User: A glutamate on a target helix sits among several side chains of this nanobody. What surrounds it? The target is a TlpA family protein disulfide reductase from a Rikenellaceae bacterium.

Target sequence: MKHRLIHMLVCTLTAMSLAGCIESQDPTYEQTTRVHVGDLAPAFVVETLDDQTISLDDLRGRVVLLTFFSSACPDCHAQFEHIKSRITAFDSSKFRFLPIARNEKRATVEQFRLENGYTFDMGFDPEGEIYALYATRYVPRNYLIDSDGRAISISAEPTPAQLDALLSTITEITK

Starting nanobody: DVQLQASGGGSVQAGGSLRLSCVASQNISIFLYMGWYRQVPGSQRERVALIAPGVIDYAGSVEGRFTISRDNAKNSIYLQMNNLKPEDSAVYYCRATLRRGYWGQGTQVTVSS

Predicted structure:
Amino acid sequence: MKHRLIHMLVCTLTAMSLAGCIESQDPTYEQTTRVHVGDLAPAFVVETLDDQTISLDDLRGRVVLLTFFSSACPDCHAQFEHIKSRITAFDSSKFRFLPIARNEKRATVEQFRLENGYTFDMGFDPEGEIYALYATRYVPRNYLIDSDGRAISISAEPTPAQLDALLSTITEITK
Amino acid sequence: DVQLQASGGGSVQAGGSLRLSCVASQNISIFLYMGWYRQVPGSQRERVALIAPGVIDYAGSVEGRFTISRDNAKNSIYLQMNNLKPEDSAVYYCRATLRRGYWGQGTQVTVSS
Repeated sequence: MKHRLIHMLVCTLTAMSLAGCIESQDPTYEQTTRVHVGDLAPAFVVETLDDQTISLDDLRGRVVLLTFFSSACPDCHAQFEHIKSRITAFDSSKFRFLPIARNEKRATVEQFRLENGYTFDMGFDPEGEIYALYATRYVPRNYLIDSDGRAISISAEPTPAQLDALLSTITEITK
Repeated sequence: DVQLQASGGGSVQAGGSLRLSCVASQNISIFLYMGWYRQVPGSQRERVALIAPGVIDYAGSVEGRFTISRDNAKNSIYLQMNNLKPEDSAVYYCRATLRRGYWGQGTQVTVSS
């Protein structure tokens, strides 16, 4: 994508009319997701730090929280800190947390997990091809995928209250 | 096992065009996604284009100039490269993912100024 489309659009305010030409801002989170509520979540295969090869299709029957992140992302770290104790408490026969580091090699993601003391498994997407199925820009991104494989909640850079609401939703649909 | 055969590289002057082809040994409809990557010696591979059901994605540096396409009948994907620039010079690889990632052999693209 050519990002020089932010142009100083020359707009003259004449005495007889207003021609407001405001230069475009960076795309929004909504403009950059490829997956929307109701969509079948794109299939993928991901390798994880715990030496698993996970196919999204093999997780049918479980609710999946798919979180794209980067190890250098402060908002991603804040999200993990907020959810870490609750996210590991769900029944694994009904729920899977699947954080995936975009554009990062295994070693980087392994160091990130170690340095922060996280206990949950993490996938790595060093070429960014899994991320590209879901979005074009920005992390963190959360895709809540129901047991039939459809996206039912999508959030980016959620507030703590939005994270609490997400966890409550997971509780309700995994009963 | 899966074999991918990439071809169509060559030398061209800046502003020119090339079309890369990647033929799979299996029906390409089985793959979750396929794509084109490129690598300059000493650098990491760079994803250039990705194709999947309902999704086509390009690197920002090639968008508007390159087009990825798929022909299931010929078990092939293609990369049409227009308005080539010297910085597009690289070895180009095709990739396909099923239970793991598979790579084709590279095909050299050289763009002279």

Model: All structures and binding outcomes here are computed, and none comes from an experiment. Numbering runs sequentially along each chain, with no antibody scheme.

That glutamate is target Glu129. It forms a salt bridge with binder Arg95, hydrogen-bonds to Tyr37, and lies against Tyr33 and Arg47. Nearby, the binder's CDR1 meets target Ala43, Phe44 and Leu133, while CDR2 meets Arg34 and Ala132.

User: Binder Arg99, in CDR3, grazes target Val45 and Thr53. In the model, does p.Arg99Asn tighten or loosen the complex?

Model: It tightens the modelled complex, and this design becomes the incumbent. Asparagine grazes the same two strand residues, so contacts don't explain the gain. A long, charged side chain may be unnecessary beside this uncharged pair.

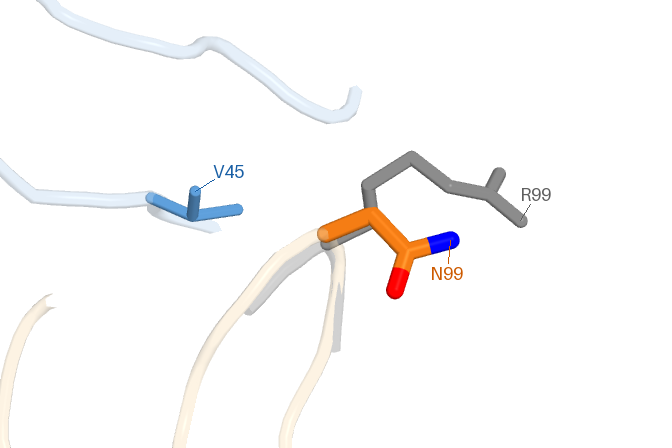
The p.Arg99Asn site near target Val45, with the old side chain gray, the new one orange and target residues blue. Only one of the repeated predictions is pictured each time, with dashes for its possible hydrogen bonds; the description keeps to bonds found in a majority of the models.

User: Binder Ala52, in CDR2, lightly touches target Leu133. What's the binding outcome of p.Ala52Val?

Model: A large predicted reduction, with no reliable placement of the nanobody. Valine adds two methyl groups close to the backbone, and there may be no room for them.

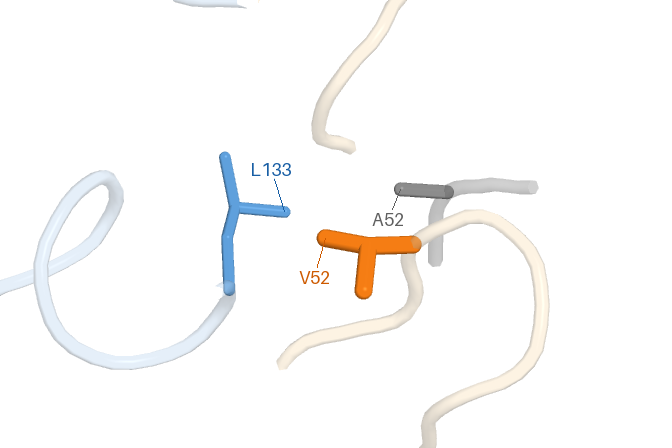
The p.Ala52Val site with target Leu133.

User: Binder Asp57, also in CDR2, rests against target Arg34 and Ala132 and forms a salt bridge with the arginine. Would p.Asp57Asn be preferred over the incumbent?

Model: No, the incumbent is predicted to bind far better, and the variant's position is uncertain. Asparagine is about the same size but neutral, which suggests that the charge pairing with Arg34 matters.

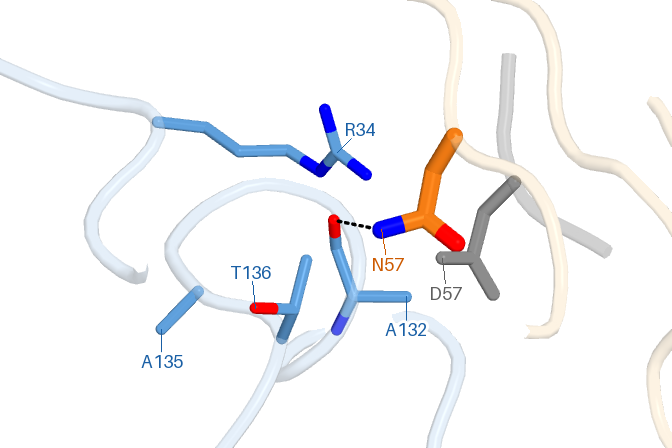
The p.Asp57Asn site with target Arg34, Ala132, Ala135 and Thr136.

User: Binder Leu32, in CDR1, lies against target Ala43 and Phe44. Does p.Leu32Pro strengthen or weaken the modelled complex?

Model: It weakens it greatly. Proline keeps the Ala43 contact but loses Phe44, while binder Tyr37 gains packing against Glu129 and Arg47 loses it. The ring probably lacks leucine's reach, and it may also constrain the loop backbone.

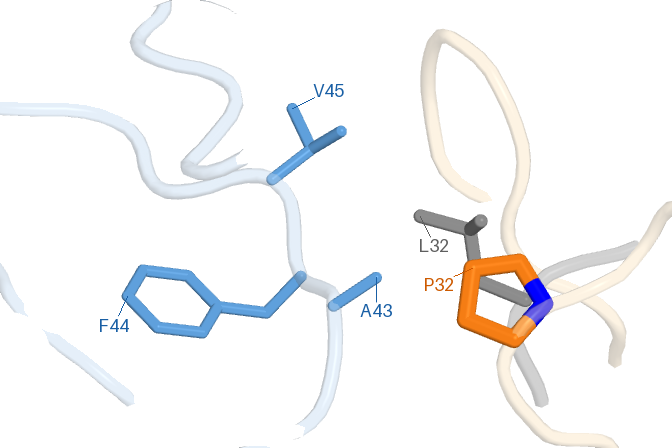
The p.Leu32Pro site with target Ala43, Phe44 and Val45.

User: Binder Gly101, in CDR3, has no consistent contact with the target. What does p.Gly101Ala do to binding?

Model: Predicted binding improves, so the incumbent now carries p.Arg99Asn/p.Gly101Ala. Alanine makes no lasting contact either. Tyr37 takes over packing against Glu129 from Arg47, but that also happens with p.Leu32Pro, so it is a poor explanation. Alanine restricts the backbone more than glycine and may steady CDR3.

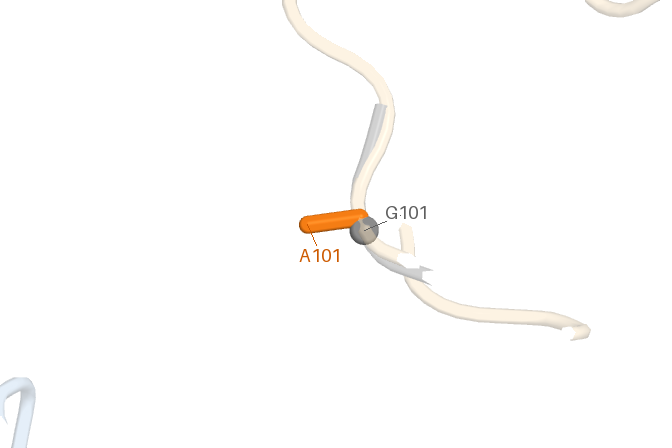
The p.Gly101Ala site, with no target residue close enough to draw.

User: Binder Arg95, in CDR3, lies against target Glu129 and forms a salt bridge with it. Would p.Arg95Thr engage the target better than the incumbent?

Model: No, it is predicted to bind far worse, and the model finds no convincing arrangement. Threonine is short and neutral, so it probably leaves the glutamate without a compensating charge.

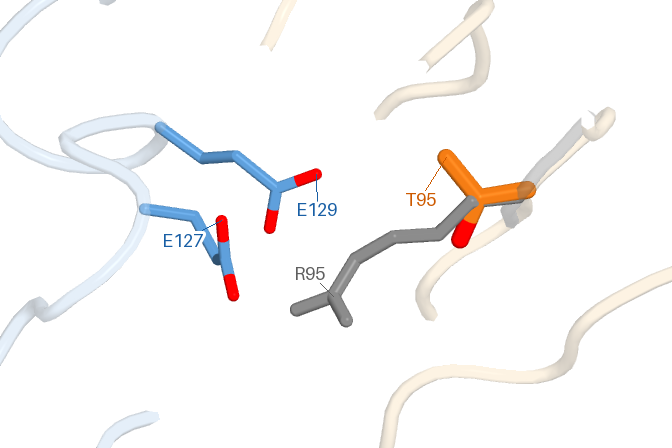
The p.Arg95Thr variant laid onto the earlier design's pose, with target Glu127 and Glu129.

User: Binder Val55, in CDR2, sits against target Arg34. Is the computed complex tighter or looser with p.Val55Asp?

Model: Much looser, with no dependable pose. An acid beside an arginine sounds attractive, but Asp57 already pairs with Arg34. A second carboxylate may repel the first, and it replaces a nonpolar surface that probably suits the arginine's hydrocarbon stem.

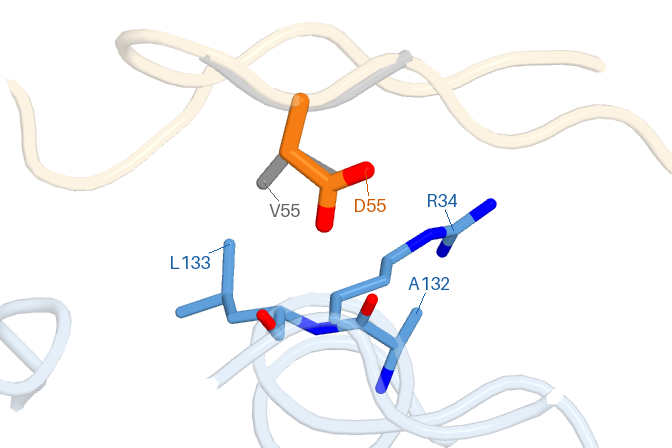
The p.Val55Asp variant laid onto the earlier design's pose, with target Arg34, Ala132 and Leu133.

User: Binder Leu98, in CDR3, just brushes target Val45. What's the outcome of p.Leu98Gly?

Model: No meaningful shift in predicted binding, so the incumbent keeps leucine. Glycine brushes Val45 too, suggesting that the leucine side chain contributes little.

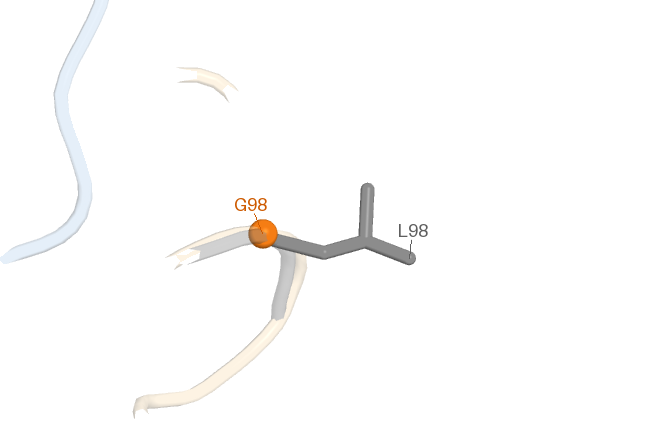
The p.Leu98Gly site, with no target residue close enough to draw.

User: Binder Tyr33, in CDR1, nestles against target Phe44, Glu129 and Leu133. Would p.Tyr33Val be preferred?

Model: No, the model strongly favors the incumbent. Valine still meets Glu129 and Leu133 but loses Phe44. In CDR2, binder Ile56 loses a backbone hydrogen bond to Arg34, and Asp57 stops packing against Arg34 and Ala132. Binder Thr97 gains a hydrogen bond to Glu129. Valine seems too short to fill the ring's place, which may shift how the whole nanobody sits.

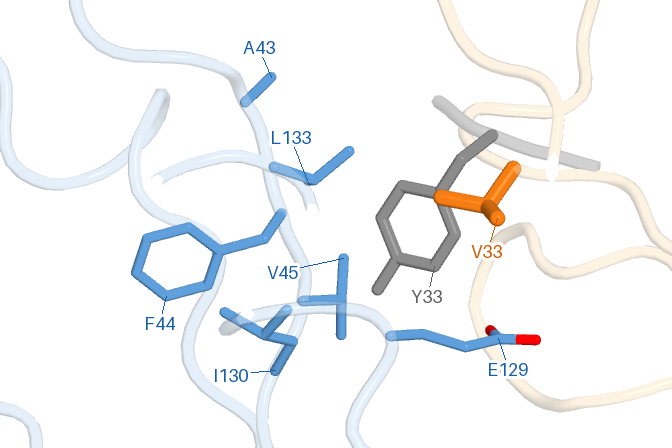
The p.Tyr33Val site with target Ala43, Phe44, Val45, Glu129, Ile130 and Leu133.

User: Back at binder Asp57, with its salt bridge to target Arg34 and contact with Ala132, does p.Asp57His tighten or loosen the modelled complex?

Model: It loosens it sharply, leaving the pose in doubt. Histidine is bulkier and, like asparagine, lacks a negative charge. Both results point to a need for the carboxylate.

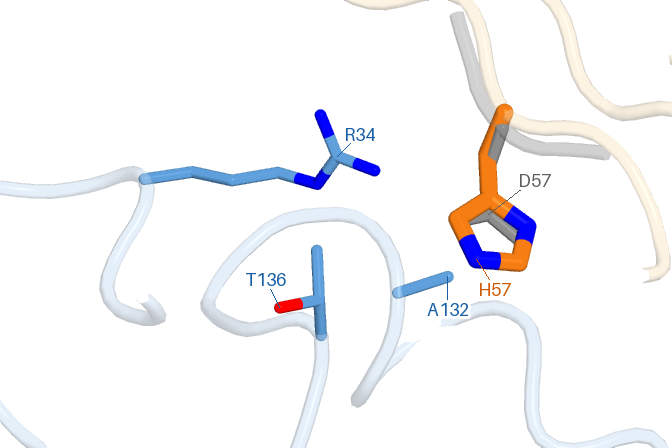
The p.Asp57His site with target Arg34, Ala132 and Thr136.

User: What comes of p.Leu32Ile, where the binder's leucine meets target Ala43 and Phe44?

Model: A large drop in predicted binding. Isoleucine touches both residues, so the contacts don't account for it. Its branch sits closer to the backbone, and, as with proline, the altered shape may suit the loop or the target surface poorly.

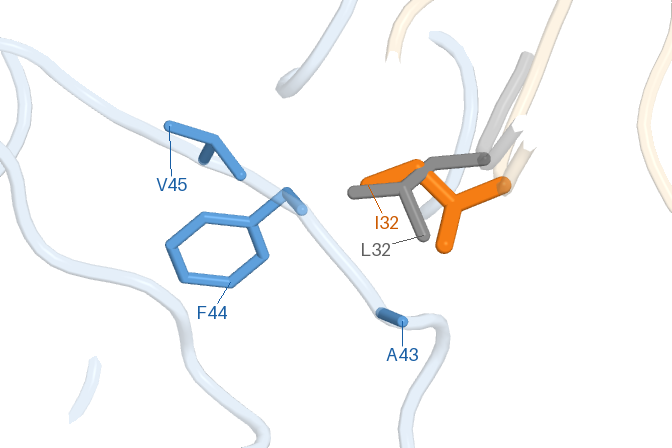
The p.Leu32Ile site with target Ala43, Phe44 and Val45.

User: Would p.Ala52His beat the incumbent, whose alanine only skims target Leu133?

Model: No, the incumbent is expected to bind far better, and the variant cannot be placed with confidence. Nonpolar valine and polar histidine are both larger than alanine, so limited space is the likely common cause.

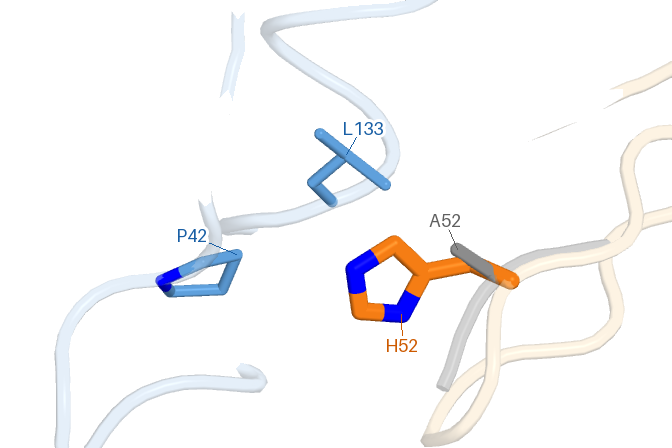
The p.Ala52His site with target Pro42 and Leu133.

User: The mutation p.Tyr33Phe removes the hydroxyl from the binder ring that meets target Phe44, Glu129 and Leu133. Does the modelled complex tighten or loosen?

Model: It loosens, though less than with valine. Phenylalanine keeps Glu129 and Leu133 and gains Ile130, but loses Phe44. Binder Leu32 also loses Ala43, Tyr37 stops packing against Glu129, and Ile56 loses its backbone bond to Arg34. Meanwhile Arg95 gains contact with Glu127, and Thr97 hydrogen-bonds to Glu129. The ring apparently does part of the job, with the hydroxyl perhaps helping to position it.

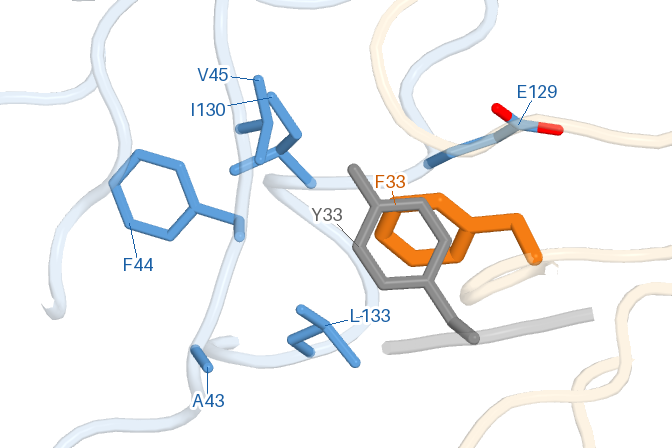
The p.Tyr33Phe site with target Ala43, Phe44, Val45, Glu129, Ile130 and Leu133.

User: What's the binding outcome of p.Leu32Trp, in place of the binder leucine lying on target Ala43 and Phe44?

Model: A steep predicted reduction, with no trustworthy pose. The indole may be too bulky. Taken with proline and isoleucine, this suggests that the spot needs leucine's particular shape as well as its nonpolar character.

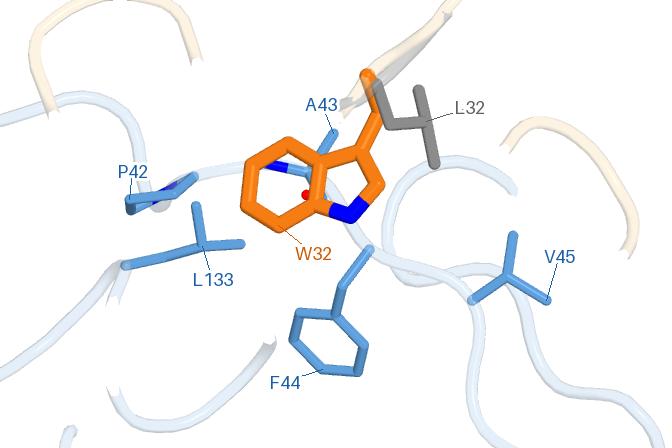
The p.Leu32Trp variant laid onto the earlier design's pose, with target Pro42, Ala43, Phe44, Val45 and Leu133.

User: Binder Arg95 has both packing and a salt bridge with target Glu129. Would p.Arg95Lys be preferred over the incumbent?

Model: Yes, it is predicted to bind better and becomes the incumbent, keeping both earlier mutations. Lysine retains the salt bridge without the packing. Binder Tyr33 gains a hydrogen bond to the backbone of target Val45, Thr97 settles against Val45, and Arg47 replaces Tyr37 in packing against Glu129. Two hydrogen bonds go: binder Arg47 to the backbone of target Gly128, and the Ile56 backbone bond to Arg34.

Unlike threonine, lysine preserves the positive charge, and its slimmer tip may let neighboring residues fit more closely.

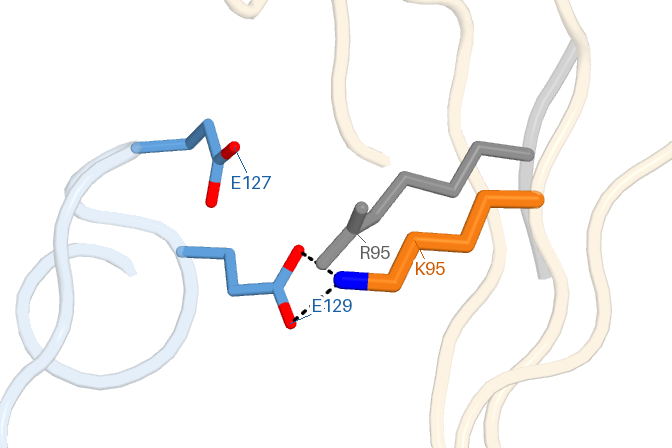
The p.Arg95Lys site with target Glu127 and Glu129.

User: Binder Tyr33 now hydrogen-bonds to the target's Val45 backbone as well as touching Phe44, Glu129 and Leu133. Does p.Tyr33Arg tighten or loosen the computed complex?

Model: It loosens it greatly, and no clear pose emerges. Although Glu129 is close, it already has Lys95 as a partner, and arginine brings a charge next to nonpolar Phe44 and Leu133. Like valine and phenylalanine, it lacks the combination of flat ring and hydroxyl that seems to fit here.

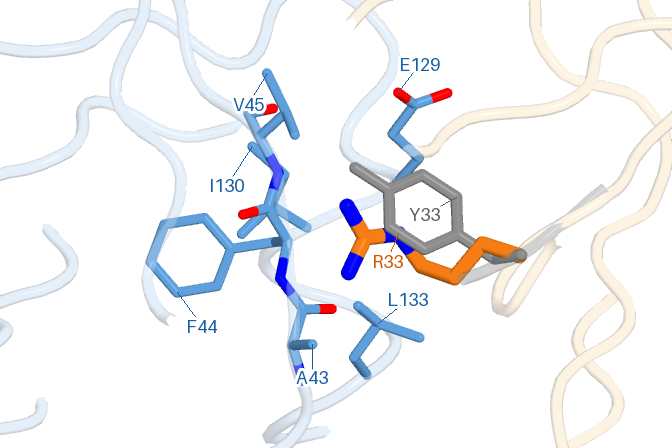
The p.Tyr33Arg variant laid onto the earlier design's pose, with target Ala43, Phe44, Val45, Glu129, Ile130 and Leu133.

User: Which design is best overall?

Model: The one carrying p.Arg95Lys/p.Arg99Asn/p.Gly101Ala, all in CDR3. It is predicted to bind far better than the starting nanobody, and its interface is modelled with confidence.

Final sequence: DVQLQASGGGSVQAGGSLRLSCVASQNISIFLYMGWYRQVPGSQRERVALIAPGVIDYAGSVEGRFTISRDNAKNSIYLQMNNLKPEDSAVYYCKATLNRAYWGQGTQVTVSS

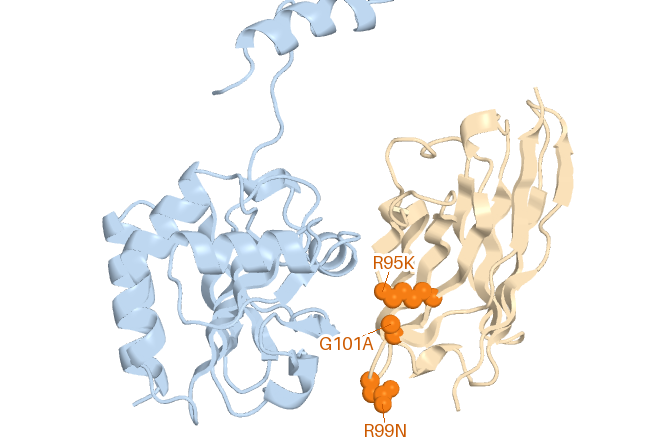
The whole final complex, with the target pale blue, the binder pale orange and the side chains that differ from the start as orange spheres.

User: So what does this target want from a binder?

Model: The predictions favor two salt bridges with a closely fitted nonpolar patch. Target Glu129 wants a positive partner at binder position 95, preferably lysine, and target Arg34 wants aspartate at 57, with valine alongside at 55. The patch around target Ala43, Phe44 and Leu133 favors leucine at 32, tyrosine at 33 and a small alanine at 52. Framework Tyr37 and Arg47 contact target Glu127 and Glu129, and Gln44 meets Lys105, though these designs leave their importance untested.

The CDR3 margin is more forgiving: the predictions favor asparagine at 99 and alanine at 101, and tolerate glycine at 98. They argue against neutralizing either salt bridge, enlarging position 52, reshaping 32 or 33, or adding a charge at 33 or 55 simply because an opposite charge lies nearby.